The target was the ribosomal processing cysteine protease Prp.

Target sequence: MIRVTIEREADGRIRAFTMEGHAHFAKRGQDIVCAGASAVSFGTINAIETLIGVSPHVSLGKDGGYLRCELPKLEGAAAEKVQLLLEAMVVSLKTIERDYGTFIRVTSI

Starting binder sequence: HHLSPAEEKAKTRRQSFKEMTDPLEVLAKGLREALEEGHSKDLIEFIKSSSRLLVASAKNFYKTVEEPPEEDVERMKKYVEELEELLASN

Predicted complex (target, then binder):
Amino acid sequence: MIRVTIEREADGRIRAFTMEGHAHFAKRGQDIVCAGASAVSFGTINAIETLIGVSPHVSLGKDGGYLRCELPKLEGAAAEKVQLLLEAMVVSLKTIERDYGTFIRVTSI
Amino acid sequence: HHLSPAEEKAKTRRQSFKEMTDPLEVLAKGLREALEEGHSKDLIEFIKSSSRLLVASAKNFYKTVEEPPEEDVERMKKYVEELEELLASN
Repeated sequence: MIRVTIEREADGRIRAFTMEGHAHFAKRGQDIVCAGASAVSFGTINAIETLIGVSPHVSLGKDGGYLRCELPKLEGAAAEKVQLLLEAMVVSLKTIERDYGTFIRVTSI
Repeated sequence: HHLSPAEEKAKTRRQSFKEMTDPLEVLAKGLREALEEGHSKDLIEFIKSSSRLLVASAKNFYKTVEEPPEEDVERMKKYVEELEELLASN
């Protein structure tokens, strides 16, 4: 199972997210649930960097199965745009969870 | 034995290429198989949507990475191009 943890501040703003584990939908190299989750998460990180010019702090595991993204402190329009992209990512991951819920889970803390 | 800062940066770069290229390979093989075997429309559309997102990320990544390893770029480009062909014709 892939576990996605969304870390929120008291005001609801996303400060970080962590994606860890494997979906086990198929064997390694054939797991489209893992690949789809990667596409959404990397796509969002790319959009933040490309469209807004913000570089999140990204940590990867040695053997895969771990991704952590931490946002710097942001203010104003840049902060609002980053939050919109991150909320869109959450919507996309929850859409995958709805269809593949035994292979991926999304939790806010 | 310590890696220099340059060696550590190169190792991180190679891992970043692998973390993006492995899913590209999965999506390329999955899309080809689903189209050939006539899998459900929902599965095909899931693979297509995921592929479009990751292809865009990959193309931006290898165009902006400083001193990209040539072999890692070539492997990543292989699956990007395969996906683009499959997406364009289907």

All structures and changes in binding described here were predicted by computation, and none was measured.

## Mutant 1

Changing binder Glu19 to Met ranked worse than the starting design, which remained the baseline. In helix 1, the glutamate had rested against target Leu60 and hydrogen-bonded to the backbone of target Gly64. Methionine is poorly suited to such a bond, a possible cause, although the mutant could not be placed reliably on the target.

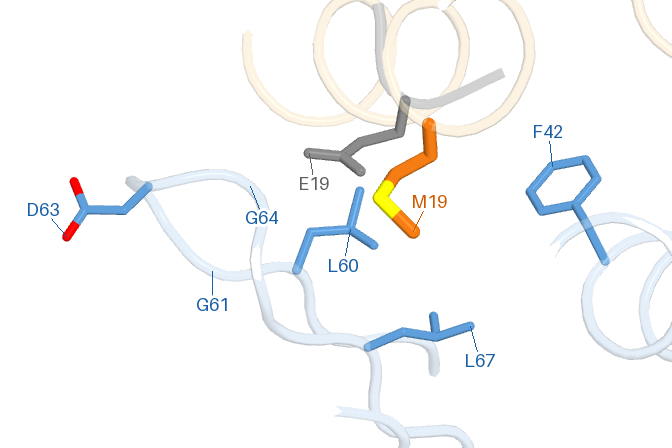
Binder Glu19 to Met near target Leu60 and Gly64, with the old side chain gray, the new one orange and target residues blue. Each close-up shows one of several predicted models, with close polar atoms joined by dashes; the discussion ignores those that don't recur across predictions.

## Mutant 2

Val26 to Trp made the binder less likely to bind, by the model. This helix 1 valine had nestled against target Gly29, Gln30, Asp31, Ile32 and Ala35. No dependable complex emerged with tryptophan, whose large ring may not have fitted there.

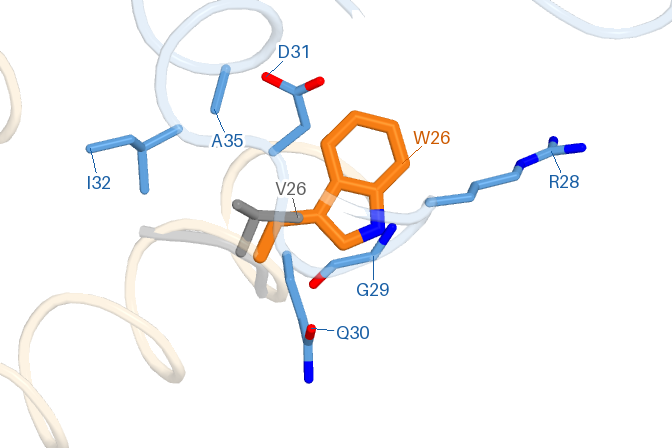
Binder Val26 to Trp, overlaid on the baseline pose, with target Gly29, Gln30, Asp31, Ile32 and Ala35.

## Mutant 3

The substitution Leu54 to Asp, in binder helix 2, ranked worse. Leucine had made a nonpolar contact with target Ala39, for which a shorter, charged side chain was probably a poor replacement. The mutant's own contacts were uncertain.

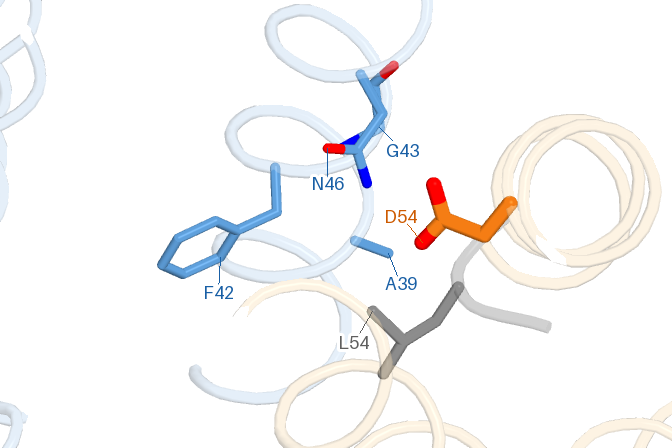
Binder Leu54 to Asp beside target Ala39, Phe42, Gly43 and Asn46.

## Mutant 4

Binder Leu54 to Ala also ranked below the baseline, and its placement was unresolved. Since alanine adds no charge, losing the hydrophobic bulk that reached target Ala39 could account for both this result and the aspartate one.

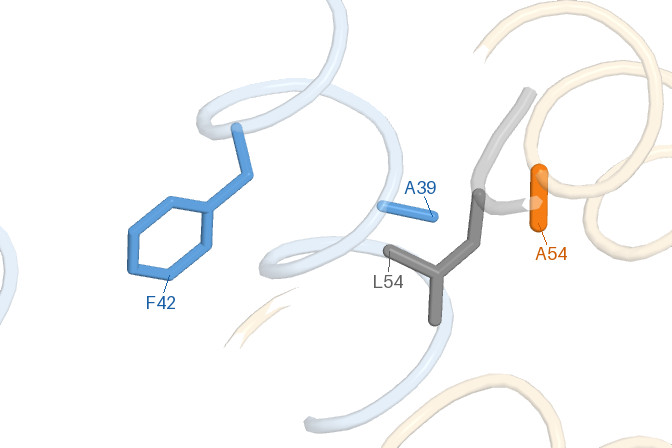
Binder Leu54 to Ala with target Ala39 and Phe42.

## Mutant 5

With Val26 to Tyr, the binder ranked worse. As with tryptophan, no trustworthy arrangement was obtained, suggesting that the target surface around Asp31, Ile32 and Ala35 suited compact valine better than an aromatic ring.

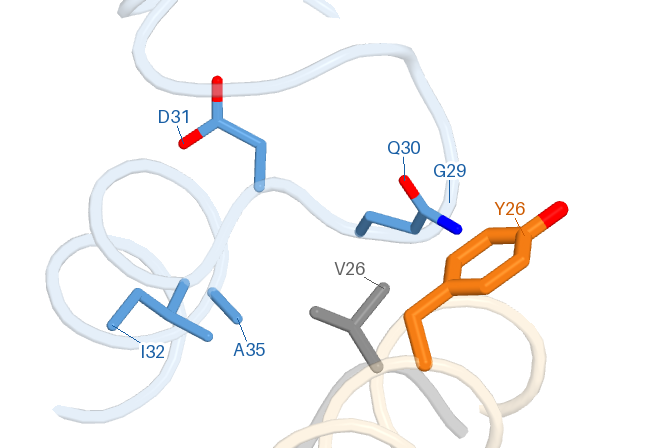
Binder Val26 to Tyr, superimposed on the baseline pose, near target Asp31, Ile32 and Ala35.

## Mutant 6

The model judged binding less likely after Leu27 to Val in binder helix 1. Leucine had leaned on target Ala35. Valine's shorter reach or lower helix propensity may have been responsible, but its contacts could not be established.

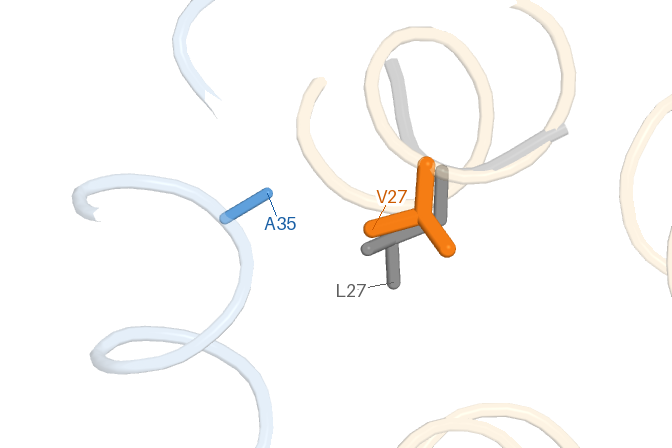
Binder Leu27 to Val, overlaid on the baseline pose, with target Ala35.

## Mutant 7

Binder Glu19 to Trp ranked worse and gave no well-defined complex. Like methionine, tryptophan offered nonpolar surface for target Leu60 but removed the carboxylate, consistent with a role for the hydrogen bond to target Gly64 in this baseline.

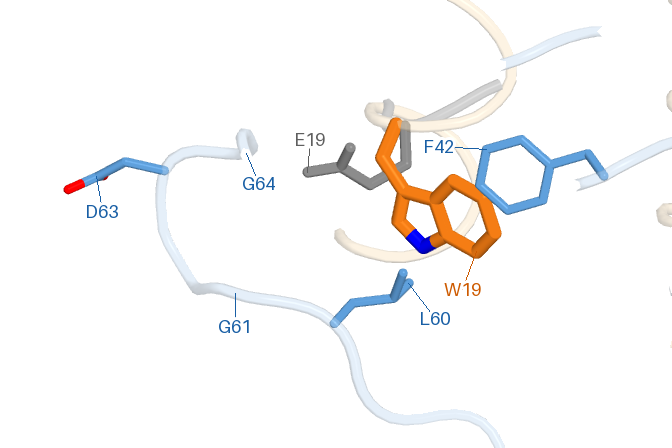
Binder Glu19 to Trp, set on the baseline pose, near target Phe42, Leu60 and Gly64.

## Mutant 8

Trimming binder Val26 to Ala lowered the ranking. The binding arrangement was unclear, but alanine probably covered too little of the target patch around Ile32. Together with the aromatic substitutions, this suggested a preference for intermediate size.

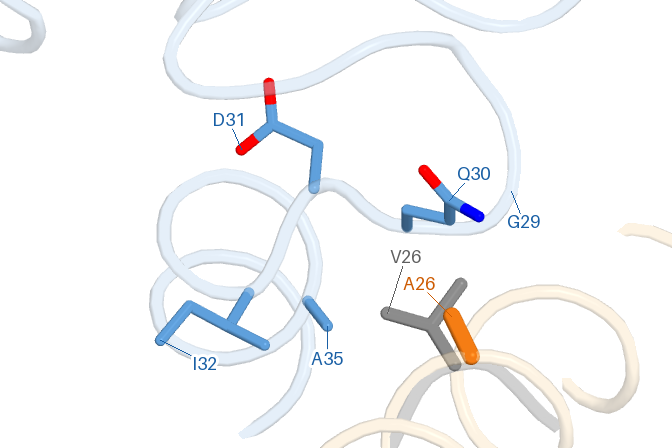
Binder Val26 to Ala, overlaid on the baseline pose, with target Asp31, Ile32 and Ala35.

## Mutant 9

Ala56 to Leu, in binder helix 2, ranked worse, leaving the starting design as the baseline. Alanine had only grazed target Asn46. A larger hydrophobic group may have sat poorly beside that polar amide, though without a reliable structure the cause remained open.

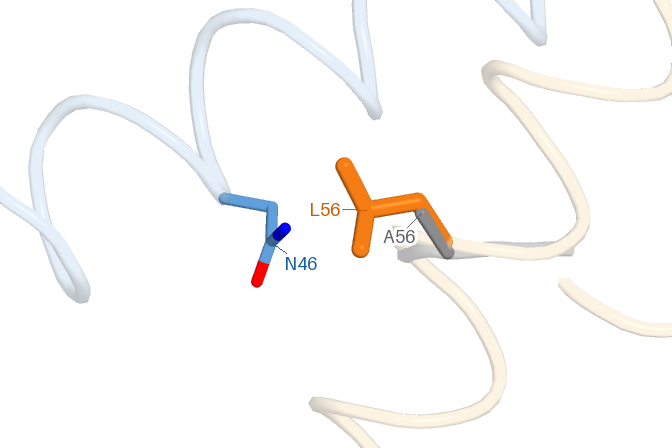
Binder Ala56 to Leu beside target Asn46.

## Mutant 10

Ser16 to Met made the binder far more likely to bind, by the model, and was carried forward. Where serine in helix 1 had scarcely reached target Leu60, methionine lay against target Phe42, Ile45 and Val58. Its flexible, nonpolar chain apparently filled a hydrophobic site between a target helix and strand.

Nearby, binder Lys9 gained a hydrogen bond to target Ser55, binder Thr12 met target Val58, and binder Arg13 formed a salt bridge with target Glu49. Binder Val26 lost contact with target Gly29 and Gln30.

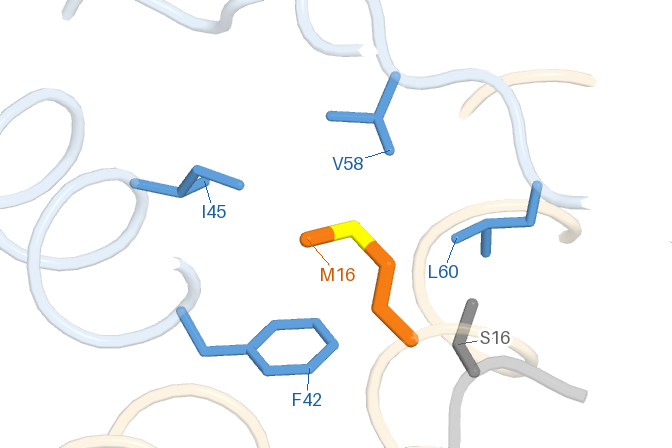
Binder Ser16 to Met among target Phe42, Ile45, Val58 and Leu60.

## Mutant 11

Binder Pro23 to His ranked better and joined Met16 in the baseline. Histidine kept proline's contacts with target Ala35 and Ser38 and added a hydrogen bond to Ser38. That bond plausibly helped, as may the removal of proline from helix 1. Binder Thr12 and Met16 also gained contact with target Leu60, while binder Asn60 lost its interactions with target Asn46 and Thr50.

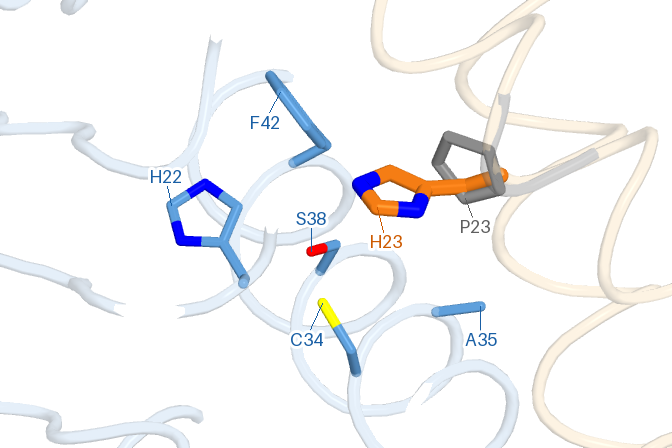
Binder Pro23 to His near target Ala35, Ser38 and Phe42.

## Mutant 12

Against the updated baseline, binder Met16 to Phe ranked worse. The ring retained target Phe42 and Leu60 and reached Leu67, but gave up Ile45 and Val58. Binder Lys9 and Thr12 lost target Ser55 and Val58, respectively, although binder His23 and Leu54 gained target Phe42. A rigid ring seemingly followed this site less well than methionine.

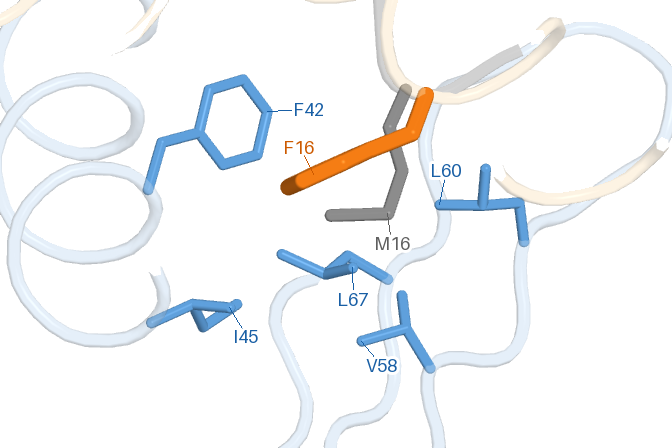
Binder Met16 to Phe among target Phe42, Ile45, Val58, Leu60 and Leu67.

## Mutant 13

Predicted binding became far less likely with Phe46 to Leu in binder helix 2. Phenylalanine had spanned target Ile32, Val33, Gly36, Ile96 and Tyr100, whereas leucine kept only Ile96 and Tyr100. Binder Val26 also parted from target Ile32. The broad aromatic ring appeared necessary to bridge these parts of the target.

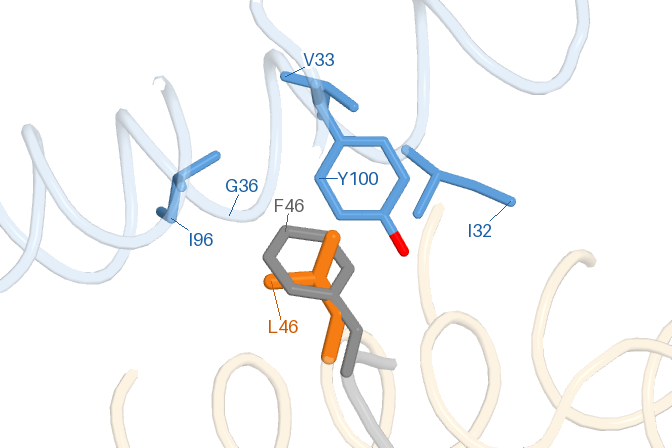
Binder Phe46 to Leu with target Ile32, Val33, Gly36, Ile96 and Tyr100.

## Mutant 14

Binder Ser50 to Leu ranked far worse. The helix 2 serine had lightly brushed target Gly36 and Ala39. Leucine pressed against Gly36, while binder Phe46 lost target Val33 and Gly36, and binder Val26 lost target Ile32. New contacts from binder Glu19 to target Phe42 and binder Phe61 to target Asn46 did not compensate. Glycine lets helices approach closely, and the added bulk probably hindered that approach.

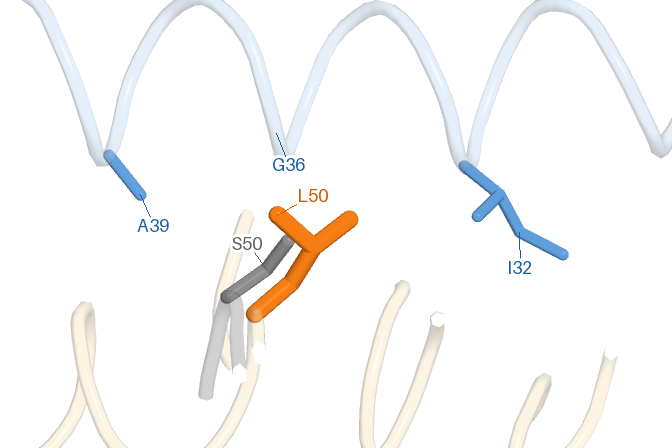
Binder Ser50 to Leu near target Ile32, Gly36 and Ala39.

## Mutant 15

Leu54 to Val left the binder far less likely to bind, by the model. Valine still touched target Ala39, so that contact alone did not explain the result. Elsewhere, binder Val26 lost target Ile32 and Ala35, and binder Phe46 lost target Gly36. Binder Lys9, Glu19 and Phe61 gained interactions with target Glu49, Phe42 and Asn46, respectively. Leucine's length, missing from every replacement tried, may have kept the binder seated.

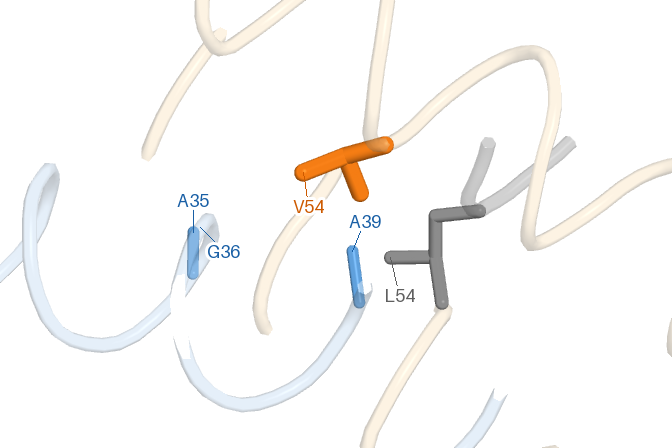
Binder Leu54 to Val beside target Ala35, Gly36 and Ala39.

## Mutant 16

Binder Leu43 to Lys ranked about the same and was not retained. This helix 2 leucine had only skimmed target Ile32 and Tyr100, and lysine stayed in marginal contact with Tyr100. The position was probably peripheral enough to tolerate a charge.

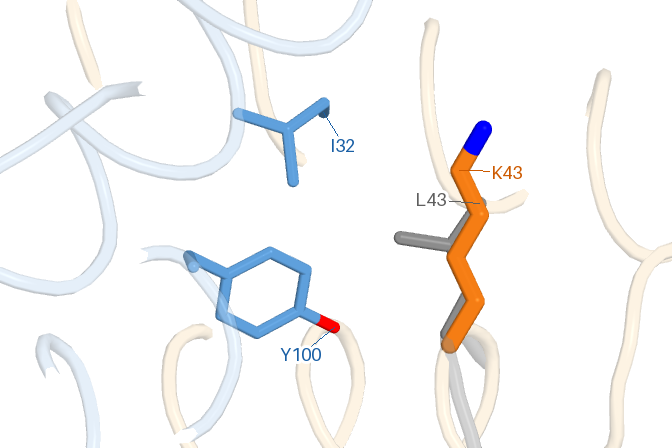
Binder Leu43 to Lys with target Ile32 and Tyr100.

## Mutant 17

The ranking worsened with binder His23 to Ile. Isoleucine still met target Ala35 and Ser38 and added Phe42, but could not hydrogen-bond to Ser38. Binder Val26 also lost target Ile32. The polar bond thus seemed more useful here than additional nonpolar contact.

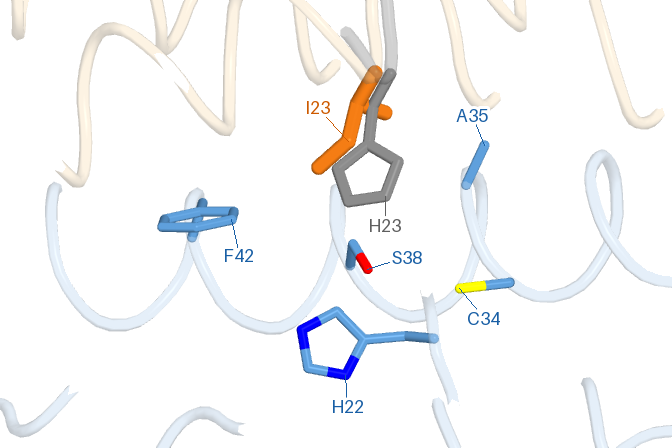
Binder His23 to Ile near target Ala35, Ser38 and Phe42.

## Mutant 18

Ser57 to Val, in binder helix 2, ranked better and was kept. Serine had made only glancing contact with target Phe42, Gly43 and Asn46. Valine settled against Phe42 and Gly43, where its methyl groups probably matched the nonpolar surface better than a hydroxyl. Binder Asn60 regained its hydrogen bond to target Asn46, while binder Thr12 lost target Leu60.

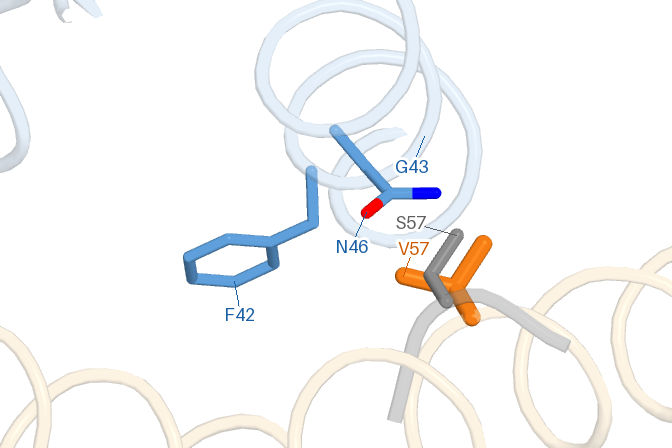
Binder Ser57 to Val beside target Phe42, Gly43 and Asn46.

## Final design and target preferences

The best design combined Ser16 to Met, Pro23 to His and Ser57 to Val. It ranked far better than the start, with a confidently predicted interface.

Final binder sequence: HHLSPAEEKAKTRRQMFKEMTDHLEVLAKGLREALEEGHSKDLIEFIKSSSRLLVAVAKNFYKTVEEPPEEDVERMKKYVEELEELLASN

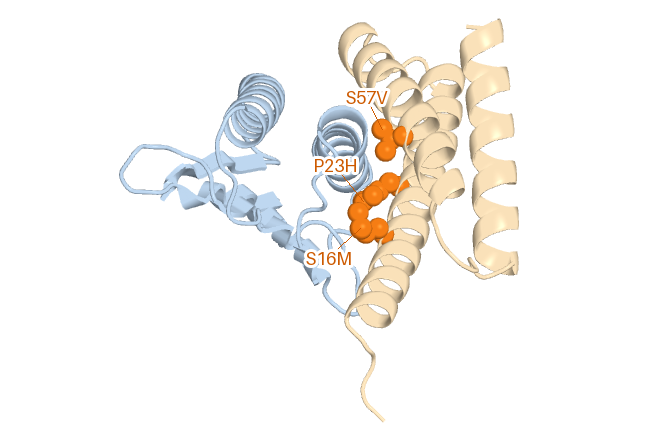
The final complex, with the target pale blue, the binder pale orange and side chains that differ from the start as orange spheres.

The predictions favored two binder helices fitted closely along the target's helical stretch from Asp31 to Glu49. On binder helix 1, they preferred flexible, hydrophobic Met16 for the site formed by target Phe42, Ile45, Val58 and Leu60, and hydrogen-bonding His23 for target Ser38. Medium-sized Val26 and longer Leu27 on the binder suited target Ile32 and Ala35, respectively.

On binder helix 2, they favored aromatic Phe46 between target Ile32 and Tyr100, small Ser50 opposite target Gly36, full-length Leu54 against target Ala39, and compact, nonpolar Val57 against target Phe42 and Gly43. Binder Lys9, Arg13, Glu33 and Asn60 added polar links to target Ser55, Glu49, Arg28 and Asn46, respectively, although none was tested by substitution.

The predictions most strongly disfavored shortening binder Phe46 or Leu54 and enlarging Ser50. They also argued against phenylalanine at binder position 16, isoleucine at 23 and, in the starting design, hydrophobic replacements for Glu19, resizing Val26, shortening Leu27 or enlarging Ala56. Added hydrophobicity was favored only where its size and shape appeared to match the target surface.